The target is the Stage 0 sporulation protein A homolog from Ruminococcus.

Target sequence: MSRILVVDDDSMAVRMIGFILKKSGHDCLSASSGAQGMALLKSENPDLMLLDVEMPGENGFEVLEALRRESGISDAKVCLMSGTVTDDLRERAEKLGTVGFISKPVSAQELMQVLSRTEI

Starting minibinder sequence: MNKYEKKAMEIISKLDGEYKLIRADVKIYPTKGKRFERFLFFSVDGDQLVNIQIDVDTNDIIIFIL

This is the structural model for those sequences.
Amino acid sequence: MSRILVVDDDSMAVRMIGFILKKSGHDCLSASSGAQGMALLKSENPDLMLLDVEMPGENGFEVLEALRRESGISDAKVCLMSGTVTDDLRERAEKLGTVGFISKPVSAQELMQVLSRTEI
Amino acid sequence: MNKYEKKAMEIISKLDGEYKLIRADVKIYPTKGKRFERFLFFSVDGDQLVNIQIDVDTNDIIIFIL
Repeated sequence: MSRILVVDDDSMAVRMIGFILKKSGHDCLSASSGAQGMALLKSENPDLMLLDVEMPGENGFEVLEALRRESGISDAKVCLMSGTVTDDLRERAEKLGTVGFISKPVSAQELMQVLSRTEI
Repeated sequence: MNKYEKKAMEIISKLDGEYKLIRADVKIYPTKGKRFERFLFFSVDGDQLVNIQIDVDTNDIIIFIL
């Protein structure tokens, strides 16, 4: 019974991810921007943030870099989501201390593997 | 009904149960402008989502049964 924050401007993706999480017994919060996601990270203390890399006008890597520098949330467990996953991007994500880096569209199997690795 | 919606309806008709199309859109992924027609179906009994995504350039089909 964990609380998971999904940060993605794609409402179809949010709905699909929310359905997977609810069926797995997890609570789901959503945000449509990095700013909203960071605010919810602070106020709701979710156990995991799923953060989309490709959002209009912002890059999820930049959001992650910003939150790693912010006192109080710098230790947040973050899994990135992207339509493009390369070895370079995986290495960059690992250096920022992510618990995962999932390709989109997000599968239930990949999502459950991330939750298992984060001991949720 | 365009050809992608017709194909999605054909696919969903082969699944057990009764489904309602609840959302359809076009998603353009940033890398090389890859375009997908996406269709989200919900079972009438409320127990299942099915997402059908069709690559408009290749006609490849991805199906998620949730």

Every structure and outcome here comes from computation, with none measured in an assay.

## Design 1: L40Y

Q: Is the L40Y variant a stronger binder than the starting sequence?

A: No, it is predicted to be weaker. L40, on the binder's second strand, rests against M12 and R15 of a target helix. With tyrosine there, the binder cannot be placed reliably on the target, perhaps because the larger, polar-tipped ring does not fit where leucine does. The start remains the parent sequence, the best so far and the basis for the next change.

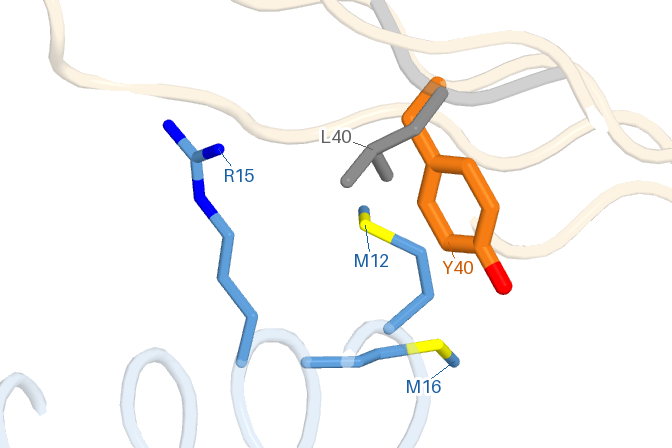
Binder change L40Y near target M12, R15 and M16, with the old side chain in gray, the new one in orange and target residues in blue. Only one of the repeated predictions is pictured each time, with dashes for its possible hydrogen bonds; the text goes by what most predictions agree on, which may be fewer bonds.

## Design 2: L49R

Q: What does L49R do to complex formation with the target?

A: It is predicted to leave complex formation about the same. On the binder's third strand, L49 lies against target F19, whereas R49 lies against target R15, close to a like charge. The binder shifts: its Y29 meets target K104 and P105 and its P30 meets target G83, while its T31 loses a hydrogen bond to target T84. Gains and losses may cancel, and the change is not kept.

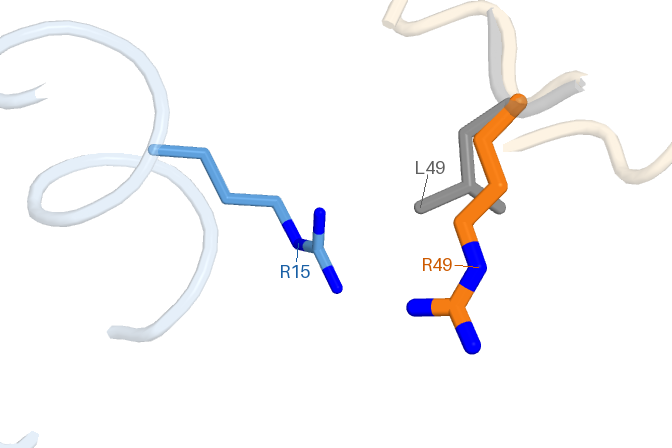
Binder change L49R beside target R15, with the old binder laid onto the new pose.

## Design 3: R23K and R38Q

Q: Does the variant with R23K and R38Q outperform the parent sequence in binding the target?

A: No, it is predicted to underperform. Binder R23 hydrogen-bonds to target S11, binder R38 forms a salt bridge with target D10, and both touch target M12. The variant has no dependable binding arrangement. Neutral glutamine cannot keep the salt bridge, which is a plausible cause, but the two changes are not tested separately. Both are dropped.

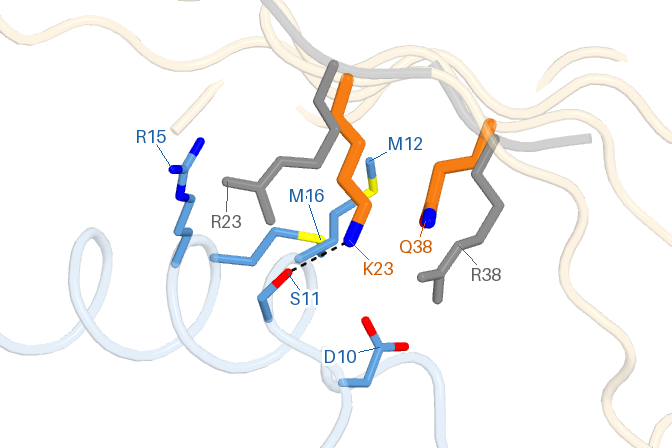
Binder changes R23K and R38Q near target D10, S11, M12, R15 and M16.

## Design 4: F64R

Q: Could you tell me whether F64R makes this a weaker binder?

A: Not weaker; it is predicted to be far stronger, in fact. F64, on the binder's fourth strand, touches target M16 and P105. Arginine keeps both contacts, reaches target S107 and hydrogen-bonds to the backbone of target P105. Its long stem probably stands in for the ring while its tip adds a polar anchor. Binder I62 also meets target P105, and binder R23 gains a hydrogen bond to the backbone of target S11. F64R enters the parent sequence.

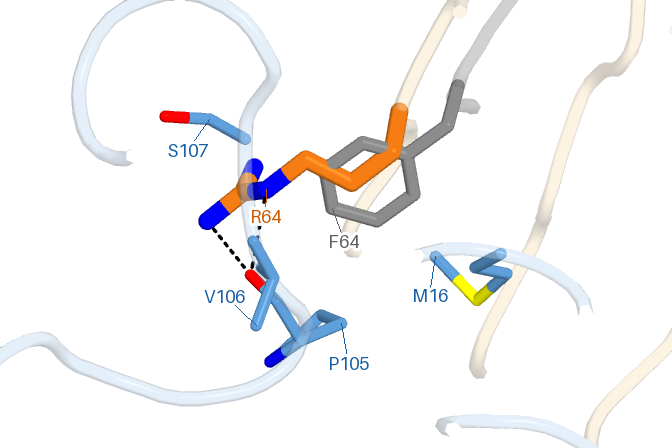
Binder change F64R near target M16, P105, V106 and S107.

## Design 5: K32V

Q: Is the K32V variant a stronger binder than the parent sequence?

A: No, the two are predicted to be roughly equivalent. Lysine and valine at this binder loop position both lean on target T84, so that contact seems not to need a charge. Binder R23 loses its hydrogen bond to the backbone of target S11 at little apparent cost. K32 stays.

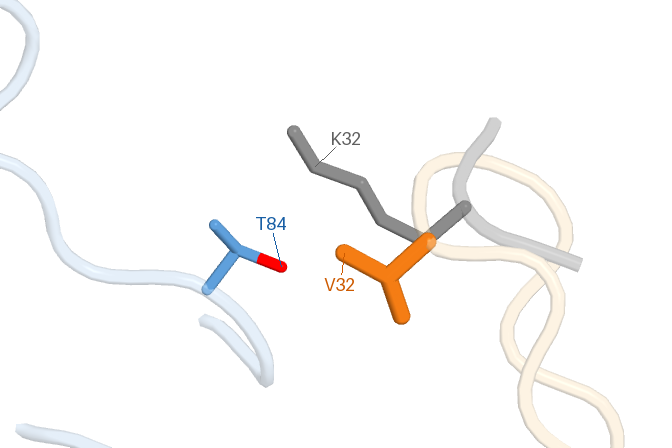
Binder change K32V beside target T84.

## Design 6: R23S and T31L

Q: How do R23S and T31L together affect complex formation?

A: Complex formation is predicted to be favored. On the binder's first strand, S23 gives up arginine's hydrogen bonds to target S11 and only grazes target M12 and R15. In the binder loop, T31 hardly reaches target E54 in the parent sequence, whereas L31 nestles against target E54 and T84 and hydrogen-bonds to E54 through its own backbone. The closer loop fit may explain the gain, though neither change is tested alone. Both are carried forward.

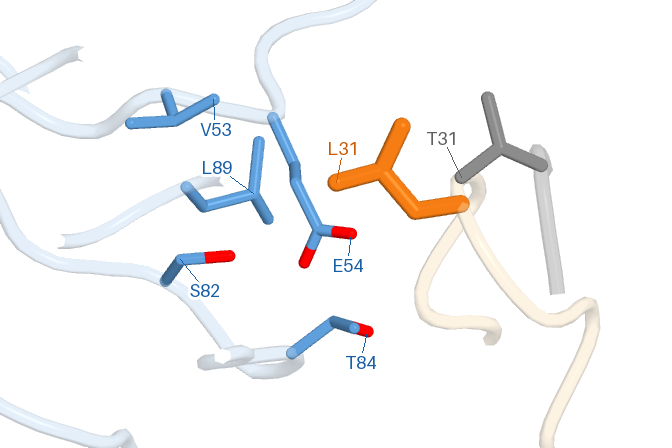
Binder change T31L near target V53, E54, S82, T84 and L89.

## Design 7: A24M and R38Y

Q: Is it fair to say that the variant with A24M and R38Y outperforms the parent sequence?

A: No, it is predicted to underperform by a wide margin. Binder A24, on the first strand, only skims target M12, while binder R38 lies against M12 and pairs with target D10. After the changes, no trustworthy placement emerges. The lost charge, the added bulk or both could be responsible, and neither change is kept.

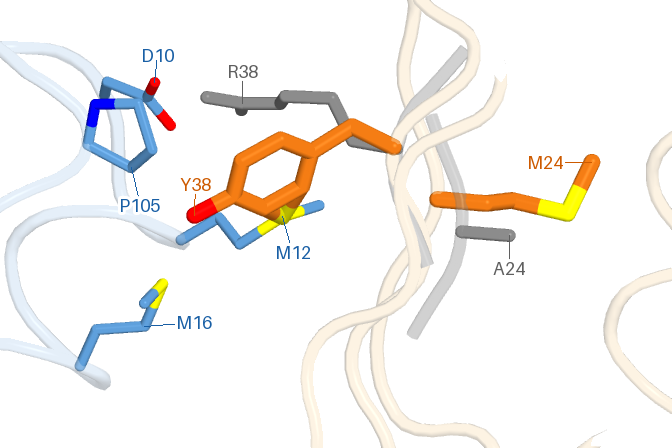
Binder changes R38Y and A24M near target D10, M12, M16 and P105.

## Design 8: R38I

Q: Might R38I on its own make this a weaker binder?

A: Yes, it is predicted to be a far weaker binder. Isoleucine could in principle keep a greasy contact with target M12, but it offers no charge to target D10, and the binder's position becomes uncertain. This single change isolates position 38 and suggests that its salt bridge matters, which also fits the designs containing R38Q and R38Y. R38 stays.

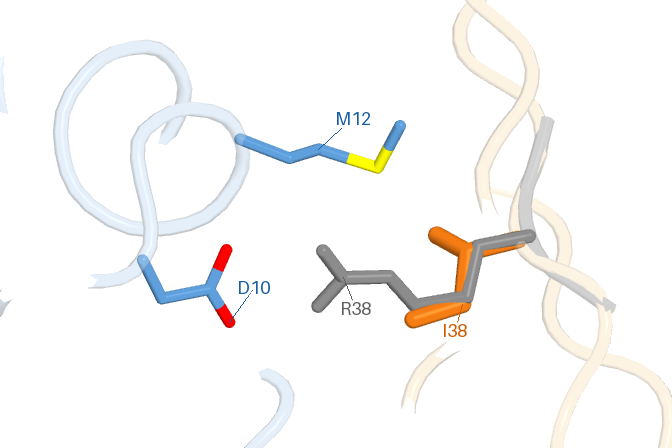
Binder change R38I near target D10 and M12, with the variant laid onto the earlier design's pose.

## Design 9: D47K

Q: Does the D47K variant bind more strongly than the parent sequence?

A: No, its predicted binding is about equal. D47, in a binder loop, uses its backbone to hydrogen-bond to target K23, while K47 merely brushes target F19 and K23. Neither that bond nor the side chain's charge appears decisive here. The parent sequence is unchanged.

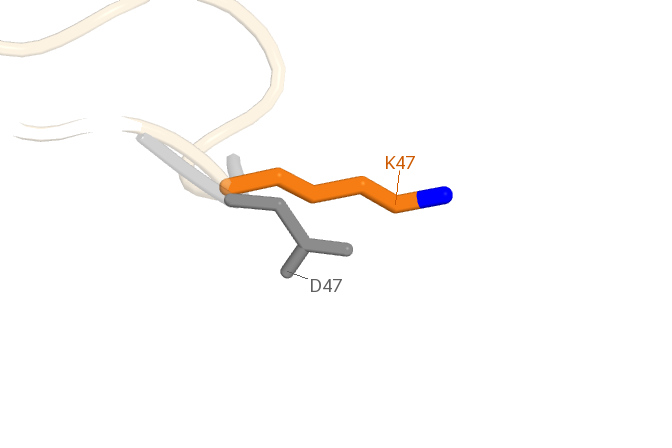
Binder change D47K, with no target residue close enough to be drawn.

## Design 10: Y29P and R64K

Q: What outcome would you predict for complex formation with Y29P and R64K?

A: Complex formation is predicted to be strongly disfavored. Y29, on the binder's first strand, rests on target G83 and K104, whereas proline holds no lasting contact. Binder K64 still touches target P105 but lacks arginine's hydrogen bond to it and the contacts with target M16 and S107. Binder P30 and L31 also lose their packing against the target. The blame cannot be divided from this design alone, and both changes are discarded.

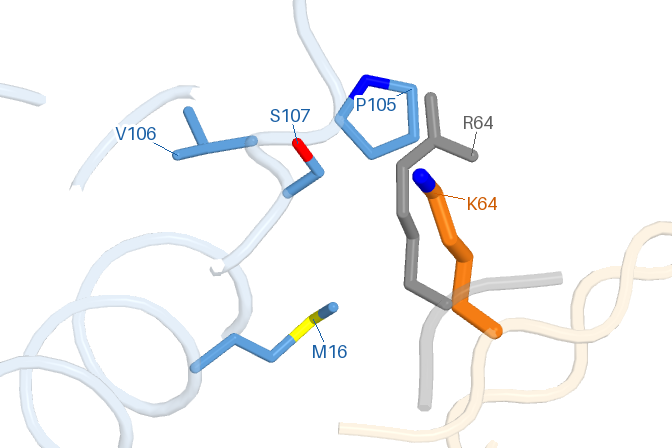
Binder change R64K near target M16, P105, V106 and S107.

## Design 11: R64Y

Q: Does the R64Y variant outperform the parent sequence in binding?

A: No, it is predicted to fall far short. Binder Y64 touches only target P105, without the hydrogen bond to its backbone. Farther away, binder Y29 loses target G83, and binder P30 and L31 no longer press against target E54. Since phenylalanine also trails arginine, an aromatic ring seems a poor substitute for a long, flexible hydrogen-bond donor here. R64 stays.

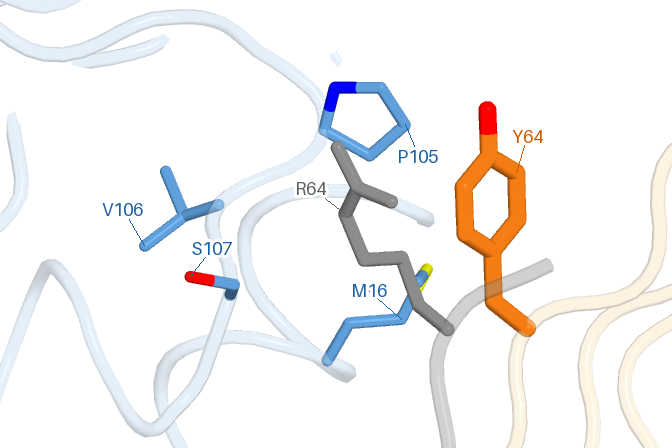
Binder change R64Y near target M16, P105, V106 and S107.

## Design 12: Y29P

Q: Can you tell me whether Y29P alone weakens binding?

A: Yes, predicted binding is far weaker. The contacts with target G83 and K104 disappear again, as does the packing of binder P30 on target E54 and of binder L31 on target E54 and T84. Proline removes the aromatic ring and constrains the backbone, which may displace the adjoining loop. New contacts from binder I22 to target R15 and binder L49 to target M16 do not compensate, and Y29 stays. Because Y29P suffices for a large loss, the separate cost of R64K remains unknown.

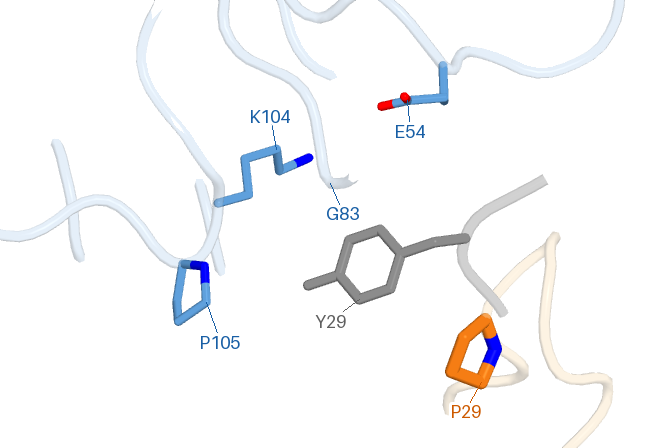
Binder change Y29P near target E54, G83, K104 and P105.

## Design 13: K32S

Q: Is the K32S variant a stronger binder than the parent sequence?

A: Yes, it is predicted to be stronger. Binder K32 leans on target T84, while serine scarcely reaches it, so the contacts do not explain the gain. Removing the charge is probably not the whole story, since valine makes little difference in an earlier parent sequence. A small polar residue may simply suit the loop's shape. K32S is carried forward.

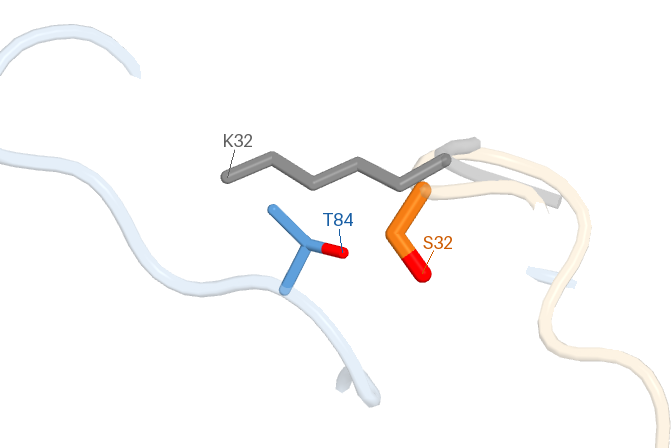
Binder change K32S beside target T84.

## Design 14: L31K

Q: How does L31K affect complex formation with the target?

A: Complex formation is predicted to be heavily disfavored. Binder L31 fits against target E54 and T84 and makes a backbone hydrogen bond to E54. Lysine might seem a natural partner for that glutamate, yet it finds no stable contact. Binder Y29, P30 and Q53 also lose target G83, E54 and P105, respectively, although binder I22 and L49 gain contacts with target R15 and M16. The site appears to reward nonpolar packing over an opposite charge, and L31 stays.

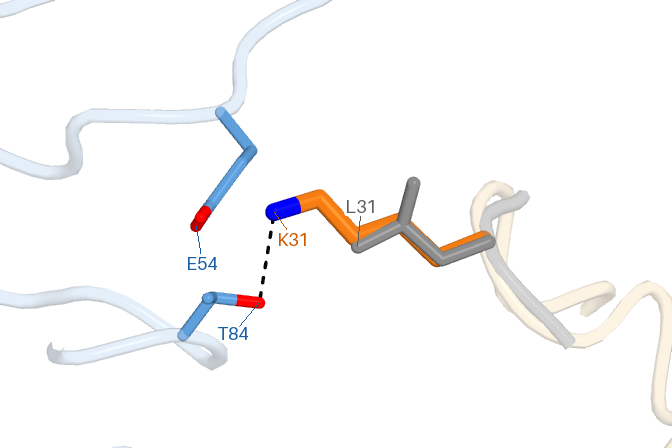
Binder change L31K near target E54 and T84, with the old binder laid onto the new pose.

## Design 15: Q48V

Q: Would you say that the Q48V variant outperforms the parent sequence?

A: No, predicted performance is on par. At this position on the binder's third strand, glutamine and valine alike make only glancing contact with target F19, so there is probably little to gain or lose. The change is not kept.

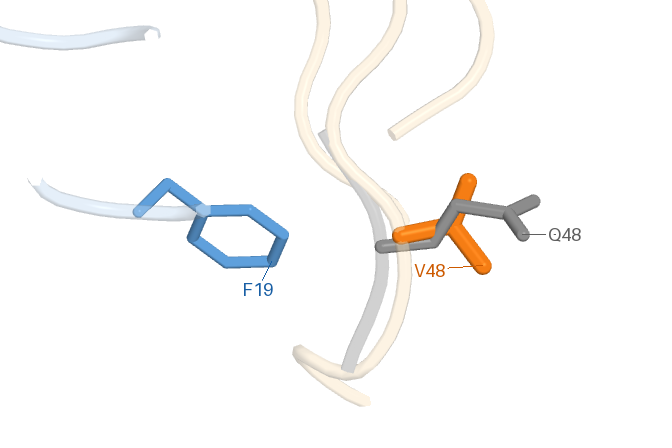
Binder change Q48V near target F19.

## Design 16: N51F

Q: I wonder, does N51F make this a weaker binder?

A: Not weaker, just about equivalent in the prediction. N51, on the binder's third strand, touches target M16. Phenylalanine keeps that contact and adds target M12 and P105, but binder L40 loses its own contact with M16. The ring may be redistributing the packing more than improving it. N51 stays.

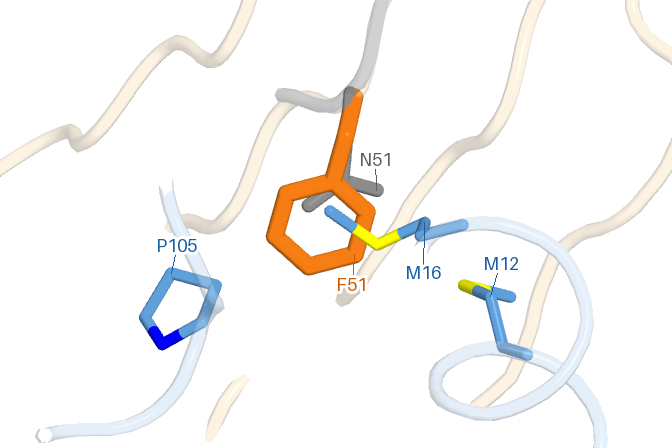
Binder change N51F near target M12, M16 and P105.

## What the predictions favor

The best design overall is design 13, which carries R23S, T31L, K32S and F64R. It is predicted to bind far better than the start, and its interface is modelled with confidence.

Final sequence: MNKYEKKAMEIISKLDGEYKLISADVKIYPLSGKRFERFLFFSVDGDQLVNIQIDVDTNDIIIRIL

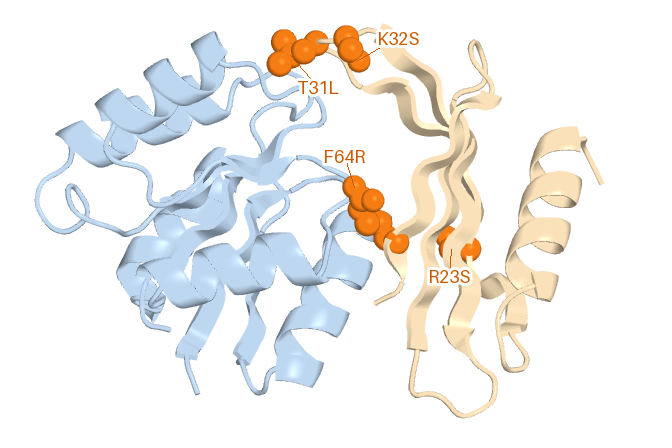
The whole final complex, with the target in pale blue, the binder in pale orange and the side chains that differ from the start as orange spheres.

The predictions favor two arginines on the binder. R38 forms a salt bridge with target D10, as does binder K27, and every design that replaces R38 fares worse. R64 lies along target M16, P105 and S107 and hydrogen-bonds to the P105 backbone, a combination that neither phenylalanine nor tyrosine matches.

They also favor close packing against the target loops around E54, G83 and T84, supplied by the binder's aromatic Y29 and nonpolar P30 and L31, with a small serine next door at 32. On the target's helical face, M12, M16, F19 and I20 are covered by the binder's hydrophobic L40, F42, L49 and L66, although F42 and L66 are never varied. Serine at binder position 23 is acceptable, at least alongside L31.

The changes to avoid in the binder, by these predictions, are proline at 29, lysine at 31, loss of arginine at 38, tyrosine at 40 and an aromatic ring at 64. The replacements tried at binder positions 47, 48, 49 and 51 leave predicted binding about where it is, even when they add contacts.